How can an antibody grip a surface where acidic side chains lie among hydrophobic ones? This site on a bacterial HicB family antitoxin, from a type II toxin-antitoxin system, mixes both across helix, strand and loop, and burying a charge without a partner is costly. All structures and binding effects here are computational estimates that experiments would have to confirm.

Target sequence: MRYKYTAKYTKIPSGYMGQIIEWQEVITEGKSLRECRFLLEDALNEMILAYQQQGKTIPLNDEDIIETLSIEVA

Starting antibody Fv: VH: DVQLVESGGGLVQPGGSRKLSCAASGFTSRIHHMHWVRQAPEMGLEWVAYISHDGSDKYYGDTVKGRFTISRDNPKNTLFLQMTSLRSEDTAMYYCARDNNVAPGKMGGMEYWGQGTSVTVSS VL: NIMLTQSPSSLAVSAGERVTMSCKSTQSLFDKYFNLNLLAWYQQKPGQSPKLLIYWASFQASGVPDRFTGSGSGTDFTLTINSVQPEDLAVYYCHQSYDLFTFGGGTKLEIK

Modelled complex:
């Protein structure tokens, strides 16, 4: 089964913080962006499996479209 | 289910050495930071050591620094605490603990705990 | 080193009463990058391993009854049990993970 989420990465003194926007409890840190992404995906997988096992409602992003616009202003 | 089982405790003389093990099992990834926490008889909890998920970072409480070494064997899902130069004040129940699923590492709490293994340092 | 002071050291209450207990830190536990207070509460029943109740000062851990709530920020934190049950007999510890790791001295709760 495929779930769709939005990850936000923030540079911090120790490396990067990663957080799932739709599921704020899913947060981690890593020494590099690559490590932080890896750890965040693992934490997300574990949270999905844990909630499924407990019968809890899994937060989903099923209606939003998020994109980055690049605009130059004179 | 995540389960943590400590072993290797027992009676040891002052100045002796002991290596504790913690076997982890369950359906979750092995990508978690781990801790050792101890509790002397009728006393509170004392954090002993931390190791990051890949073993690259290790931290120790001031009372054990230089005498204890934390390590892990990720293929075997096993955590270790090598104790040396043991003193009577090291007598305690030793727990291994794993961070919670929502915030691995120092960000969250230790959600999973073993039942503990007892170490007694006595002449 | 960050020290945590818990008060009271012990208390006894009747079932159904509201209980509060305090944890005070020598330094702020607020992480400005994570926008979180790195303070947890643990319950240890007689003869058992500790059990996580609250993390990030106010977030309930999985399977924790709703009567347990955490509050506070910075240096002052509170654990509240809104209607104490007989099974809540335990020692309660606060724990910080802002700079290394430290437990408070514990608050022993007895139920009469």
């Amino acid at each position: 089964m495929r779930y769709k989420y939005t990850a936000k990465y923030t540079k911090i003194p120790s490396g990067y913080m990663g957080q799932i926007i739709e599921w704020q409890e899913v947060i981690t840190e890593g020494k590099s962006l690559r490590e932080c992404r890896f750890l965040l995906e693992d934490a997300l997988n574990e949270m999905i499996l844990a909630y499924q096992q407990q019968g809890k409602t899994i937060p989903l992003n099923d209606e939003d479209i998020i994109e980055t616009l690049s605009i130059e202003v004179a | 289910d995540v389960q943590l089982v400590e072993s290797g405790g027992g009676l040891v003389q002052p100045g002796g050495s002991r290596k504790l093990s913690c076997a982890a099992s369950g359906f979750t990834s092995r990508i978690h930071h781990m801790h050792w926490v101890r509790q002397a008889p009728e006393m509170g909890l004392e954090w002993v050591a931390y190791i990051s998920h890949d073993g690259s970072d290790k931290y120790y409480g001031d009372t054990v620094k230089g005498r204890f070494t934390i390590s892990r064997d990720n293929p075997k899902n096993t955590l270790f605490l090598q104790m040396t130069s043991l003193r009577s004040e090291d007598t305690a129940m030793y727990y291994c603990a794993r961070d919670n699923n929502v915030a691995p590492g120092k960000m969250g709490g230790m959600e999973y705990w073993g039942q503990g293994t007892s170490v007694t340092v006595s002449s | 080193n960050i020290m945590l002071t818990q008060s009271p050291s012990s208390l006894a209450v009747s079932a159904g009463e509201r209980v509060t207990m305090s944890c005070k830190s020598t330094q702020s536990l607020f992480d400005k990058y994570f926008n979180l207070n790195l303070l947890a509460w643990y319950q240890q029943k007689p003869g058992q391993s500790p059990k996580l109740l609250i993390y990030w000062a106010s977030f309930q851990a999985s399977g924790v009854p709703d009567r347990f709530t955490g509050s506070g920020s910075g240096t002052d934190f509170t654990l509240t049990i809104n209607s104490v049950q007989p099974e809540d007999l335990a020692v309660y510890y606060c724990h910080q993970s802002y700079d290394l790791f430290t437990f408070g001295g514990g608050t022993k709760l007895e139920i009469k």

Antibody residues are marked heavy or light and numbered sequentially along each chain; unmarked residues are the target's. Each variant is made from, and compared with, the parent, the best design so far.

## Heavy 98

Heavy R98 in CDR-H3 forms a salt bridge with target E46. What does heavy R98K do?

Result: Predicted affinity is about the same, and the parent stays. The lysine keeps the charge but finds no lasting partner, so the contacts do not explain the tie.

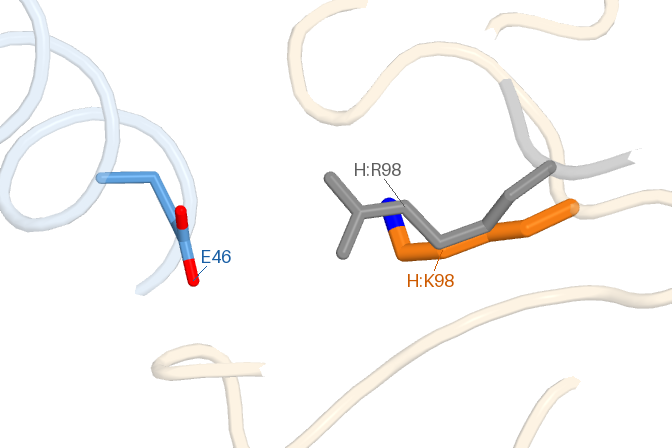
Heavy R98K near target E46, with the old side chain gray, the new one orange and the target's residues blue. Each close-up shows one of several predicted models, with close polar atoms joined by dashes; only those that persist from model to model count as bonds in the text.

## Light 34

Light F34 in CDR-L1 rests against target I12, M17, I27 and E29. How does light F34P fare?

Result: The variant is predicted to bind worse and is dropped. It cannot be placed reliably on the target, but proline probably covers this largely hydrophobic patch less well than phenylalanine.

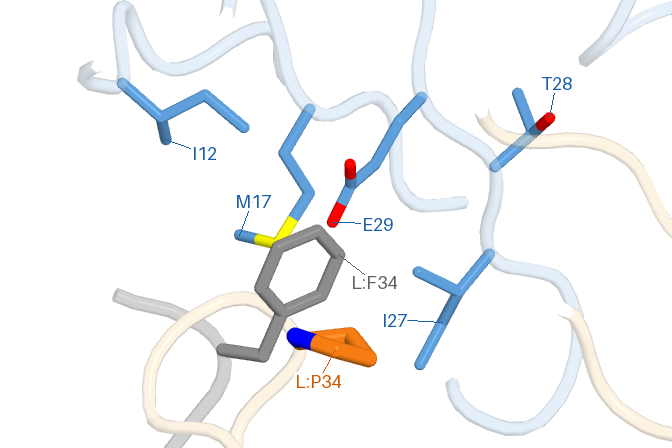
Light F34P with target I12, M17, I27 and E29.

## Heavy 30, 31, 102 and 103

In CDR-H1, heavy I31 lies against target F38 and D42; in CDR-H3, heavy V102 grazes I27. Heavy R30 and heavy A103 have no steady partner. What follows from heavy R30S, I31A, V102T and A103S together?

Result: Predicted affinity rises, and this becomes the parent. Heavy T102 and heavy S103 hydrogen-bond to I27, backbone to backbone, and the threonine also meets M47. Heavy A31 retains the isoleucine's partners, and heavy S30 brushes F38. Heavy H32 takes over a hydrogen bond to D42 from heavy S29, while heavy H53 settles against E35 and F38. Pairing with the target strand plausibly helps, though no replacement is isolated.

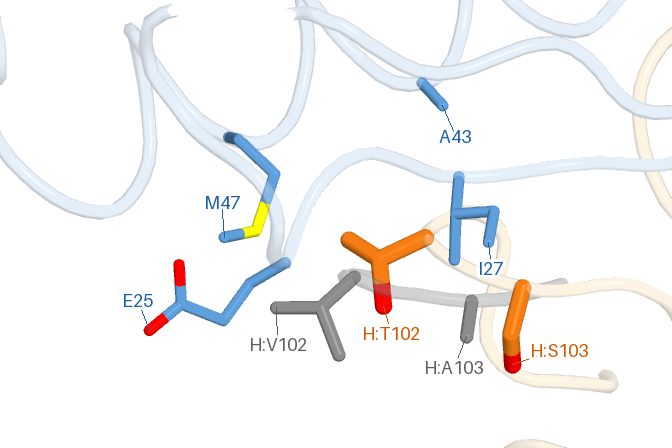
Heavy V102T and A103S with target E25, I27, A43 and M47.

## Heavy 32, 100 and 101

Heavy H32 in CDR-H1 hydrogen-bonds to target D42 and E46. In CDR-H3, heavy N101 hydrogen-bonds to D42 and touches A43, while heavy N100 lacks a steady contact. What do heavy H32K, N100H and N101P bring?

Result: Predicted affinity is far higher, and all three carry forward. Heavy K32 forms salt bridges with D42 and E46, heavy P101 lies against E46 and M47, and heavy H100 skims M47. Heavy T102 also gains contact with E25. Lysine, more reliably charged than histidine, likely suits these helical acids, and proline may stiffen the loop, but the credit belongs to the group.

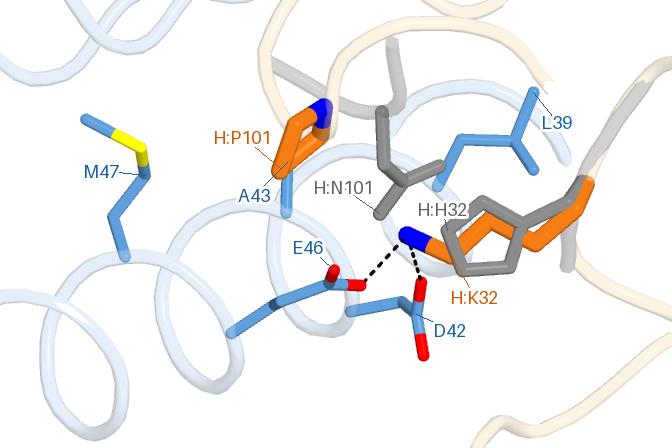
Heavy N101P and H32K with target D42, A43, E46 and M47.

## Heavy 102 and light 33, 34 and 62

Heavy T102 contacts target E25, V26 and M47. Light Y33 covers I12 and P13, beside light F34 on its hydrophobic patch, and light S62 in CDR-L2 hydrogen-bonds to Q54. What happens with heavy T102V plus light Y33S, F34W and S62D?

Result: This is a far poorer predicted binder, so the parent remains. No dependable pose emerges. Lost aromatic packing or crowding by tryptophan could contribute, but the causes cannot be separated.

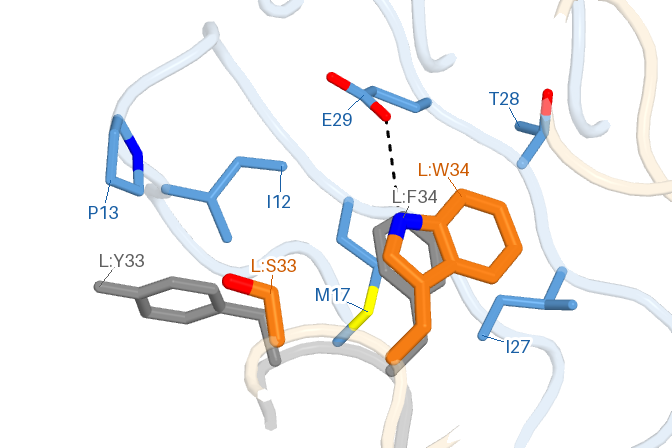
Light F34W and Y33S with target I12, P13, M17 and I27.

## Heavy 53 and 101

Heavy H53 in CDR-H2 hydrogen-bonds to target E35 and nestles against E35, F38 and L39. Heavy P101 meets E46 and M47. How do heavy H53N and P101R compare?

Result: Predicted affinity falls, and neither is kept. The arginine retains the proline's partners, but the asparagine only grazes E35 and L39. Heavy T102 loses its packing with E25, as does heavy P104 with T28. A looser fit on both helix and strand may be responsible.

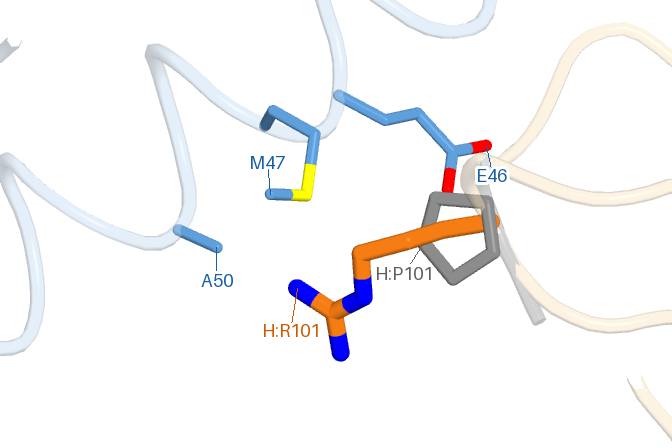
Heavy P101R with target E46, M47 and A50.

## Heavy 98 in the current parent

Heavy R98 still pairs with target E46, now shared with heavy K32. What does heavy R98K do in this setting?

Result: It is predicted to destabilize the complex, so arginine stays. The lysine keeps the salt bridge, leaving the loss unexplained by contacts. A replacement's effect apparently depends on its surroundings.

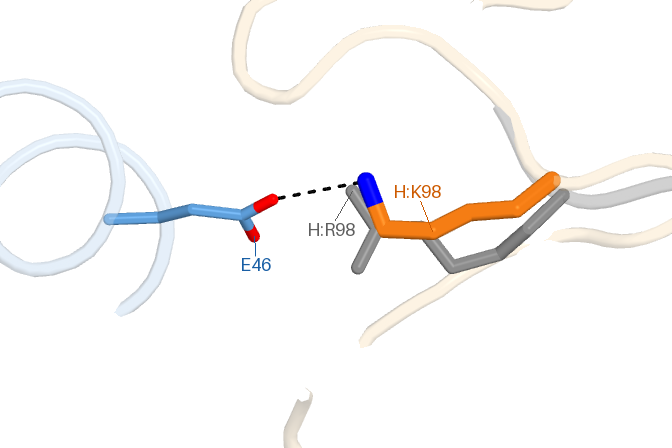
Heavy R98K with target E46.

## Heavy 28 and 107

Heavy T28 in CDR-H1 just reaches target D42, and heavy M107 in CDR-H3 has no regular partner. What comes of heavy T28N and M107H?

Result: The variant is predicted to bind better and becomes the parent. Heavy N28 brushes F38 and D42, heavy H107 brushes E29, and heavy S103 regains its backbone hydrogen bond with I27. With such faint direct contacts, the benefit may come from loop positioning.

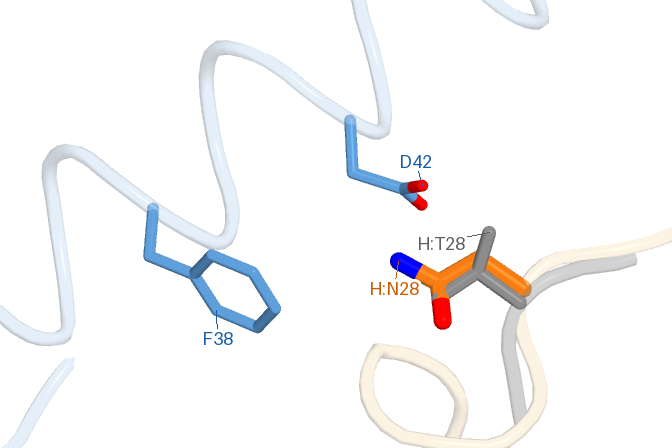
Heavy T28N with target F38 and D42.

## Heavy 30 and 105

Heavy S30 grazes target F38, while heavy G105 in CDR-H3 makes no lasting contact. What is the effect of heavy S30Y and G105H?

Result: Predicted affinity is lower, and both are discarded. The tyrosine still only grazes F38. The histidine leans on E29, but heavy P101 loses its packing with M47, suggesting that the loop shifts unfavorably.

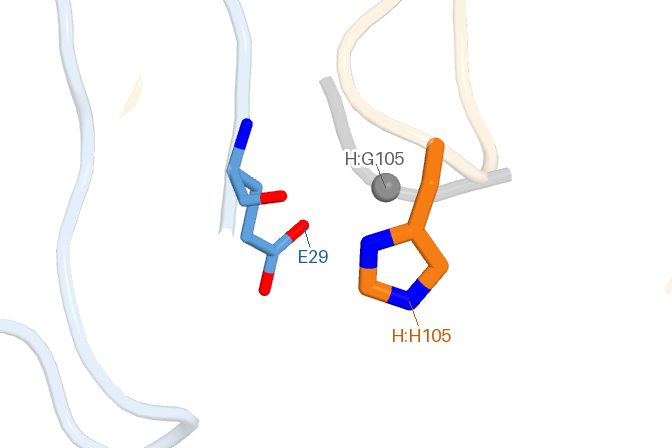
Heavy G105H with target E29.

## Heavy 30 and light 33 and 34

Light Y33 and light F34 together cover target I12, P13, M17, I27 and E29, and heavy S30 skims F38. How do heavy S30A and light Y33I and F34N fare?

Result: Predicted affinity falls sharply, and the parent stands. Heavy A30 still skims F38, light I33 keeps only I12, and light N34 trades packing for a hydrogen bond to E29. Light D31 now lies near the similarly charged E29, and heavy P101 loses M47. One hydrogen bond probably cannot repay the lost aromatic cover and added repulsion.

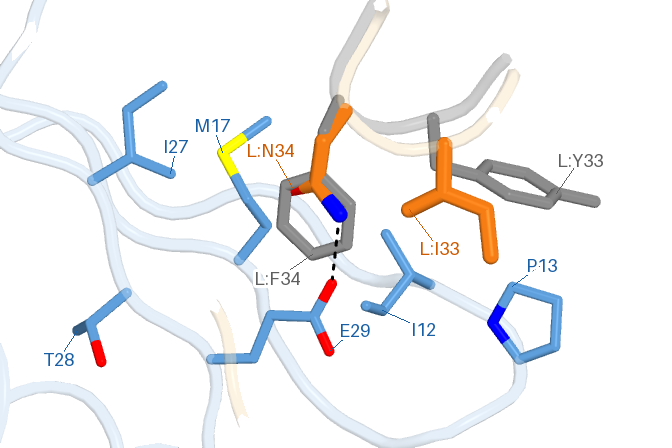
Light F34N and Y33I with target I12, P13, M17, I27 and E29.

## Heavy 30, 57 and 104

Heavy D57 in CDR-H2 forms a salt bridge with target K31, heavy P104 in CDR-H3 rests on T28, and heavy S30 brushes F38. What do heavy S30L, D57Y and P104Y change?

Result: The variant is predicted to bind far worse and is set aside. Heavy L30 still just brushes F38, and heavy Y57 touches K31 without pairing charges. Heavy Y104 reaches T28, L39 and A43 and hydrogen-bonds to D42, but heavy A31 loses F38 and D42, and heavy H53 its packing with E35. The missing salt bridge and displaced neighbors likely outweigh the gains.

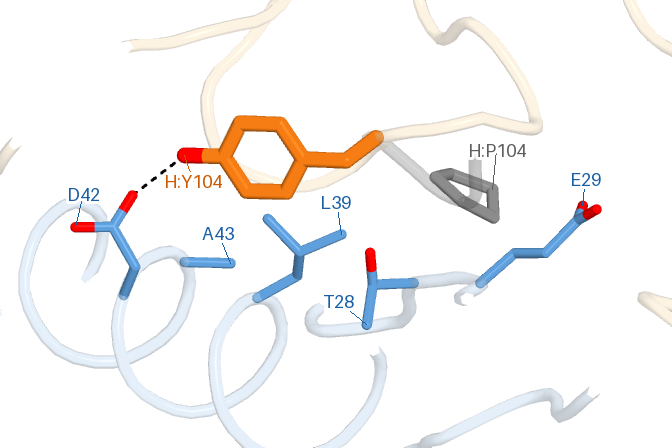
Heavy P104Y with target T28, L39, D42 and A43, the old binder overlaid on the new pose.

## Heavy 109

Heavy G109 in CDR-H3 has no steady contact with the target. What does heavy G109A do?

Result: It is predicted to stabilize the complex and is kept. The alanine has no steady contact either, and packing is lost between heavy T102 and E25 and between heavy P104 and T28. Contacts do not explain the gain; alanine may restrict the loop's flexibility.

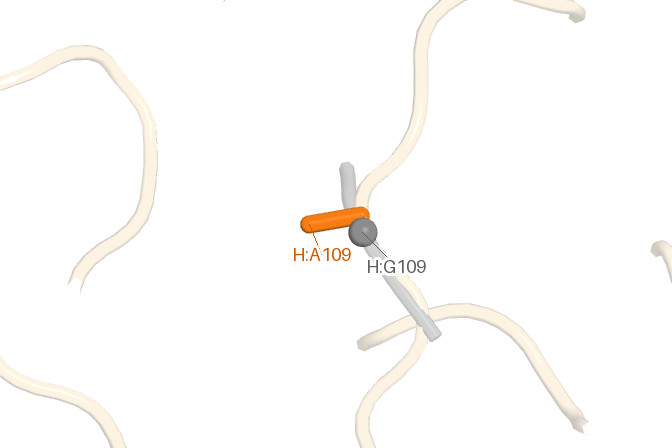
Heavy G109A, with no target residue close enough to draw.

## Heavy 30 and 31

Heavy S30 skims target F38, and heavy A31 sits against F38 and D42. What follows from heavy S30R and A31V?

Result: This is a poorer predicted binder and is not kept. The arginine finds no stable partner. The valine adds L39, but heavy H53 loses F38, perhaps because the branched side chain crowds this part of the helix.

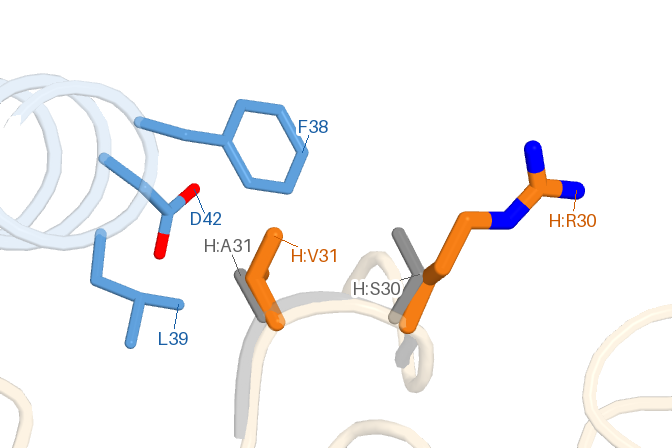
Heavy A31V and S30R with target F38, L39 and D42.

## Heavy 30 and light 56

Light W56 in CDR-L2 lies across target E25 and I27, while heavy S30 grazes F38. How do heavy S30L and light W56D compare?

Result: Predicted affinity is lower, leaving the parent unchanged. The leucine merely grazes F38, and the aspartate has no lasting contact. Heavy T102 gains packing with E25 and V26, while heavy H53 loses F38. A small acid probably suits neither hydrophobic I27 nor acidic E25.

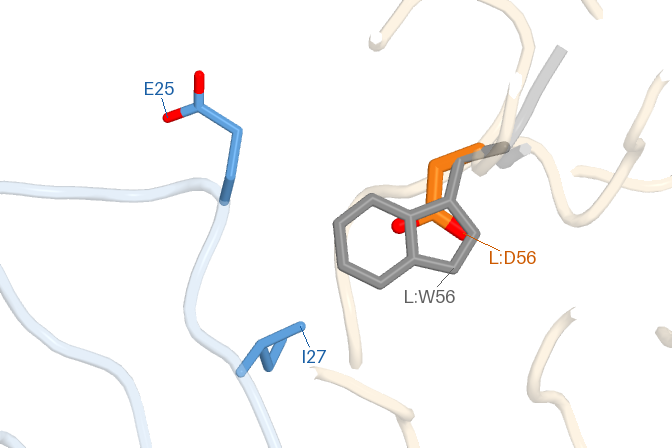
Light W56D with target E25 and I27.

## Heavy 104 and light 34

Heavy P104 now only brushes target I27, T28 and E29, while light F34 spans I12, M17, I27 and E29. What happens with heavy P104I and light F34I?

Result: Predicted affinity falls, and the parent is retained. Heavy I104 meets I27 and E29, but light I34 keeps only M17. Heavy T102 gains V26 and the heavy G105 backbone hydrogen-bonds to E29, yet heavy T102 and heavy S103 lose their hydrogen bonds to the I27 backbone. Lost strand pairing and reduced hydrophobic cover are both plausible causes.

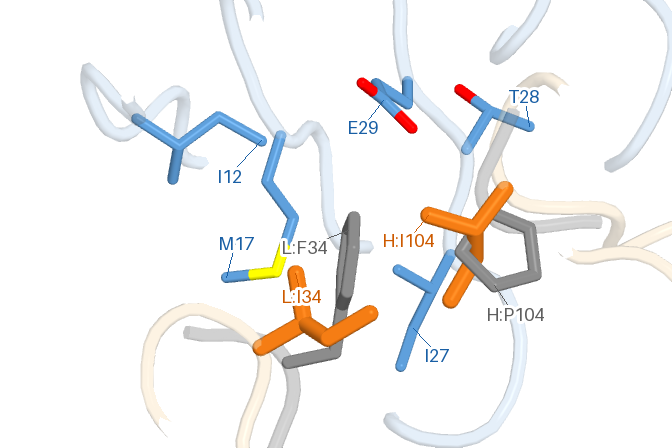
Light F34I and heavy P104I with target I12, M17, I27 and E29.

## What does this target want?

The best design is the variant that adds heavy G109A, and it is predicted to bind far better than the start. It also carries heavy T28N, R30S, I31A, H32K, N100H, N101P, V102T, A103S and M107H, with the light chain unchanged.

Final sequence: VH: DVQLVESGGGLVQPGGSRKLSCAASGFNSSAKHMHWVRQAPEMGLEWVAYISHDGSDKYYGDTVKGRFTISRDNPKNTLFLQMTSLRSEDTAMYYCARDHPTSPGKHGAMEYWGQGTSVTVSS VL: NIMLTQSPSSLAVSAGERVTMSCKSTQSLFDKYFNLNLLAWYQQKPGQSPKLLIYWASFQASGVPDRFTGSGSGTDFTLTINSVQPEDLAVYYCHQSYDLFTFGGGTKLEIK

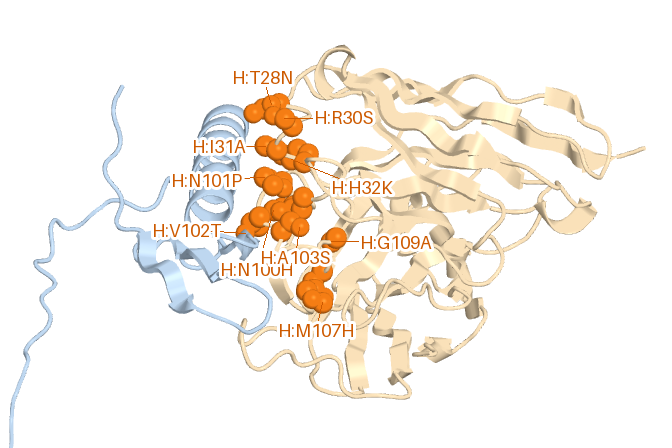
The final complex, target pale blue and binder pale orange, with side chains that differ from the start as orange spheres.

The predictions favor matched charges: lysine at heavy 32 facing target D42 and E46, arginine at heavy 98 facing E46, and aspartate at heavy 57 facing K31. Along the helix they favor a small residue at heavy 31, histidine at heavy 53 and proline at heavy 101. Along the strand they favor threonine and serine at heavy 102 and 103, bonded to the I27 backbone, with tyrosine, phenylalanine and tryptophan at light 33, 34 and 56 covering the hydrophobic surface nearby. Away from the contacts, alanine is preferred to glycine at heavy 109.

They disfavor removing those light-chain rings, bringing acids near E25 or E29, and adding bulk at heavy 30, 104 or 105. Most of these preferences come from grouped replacements, so they are firmer as a pattern than at any single position.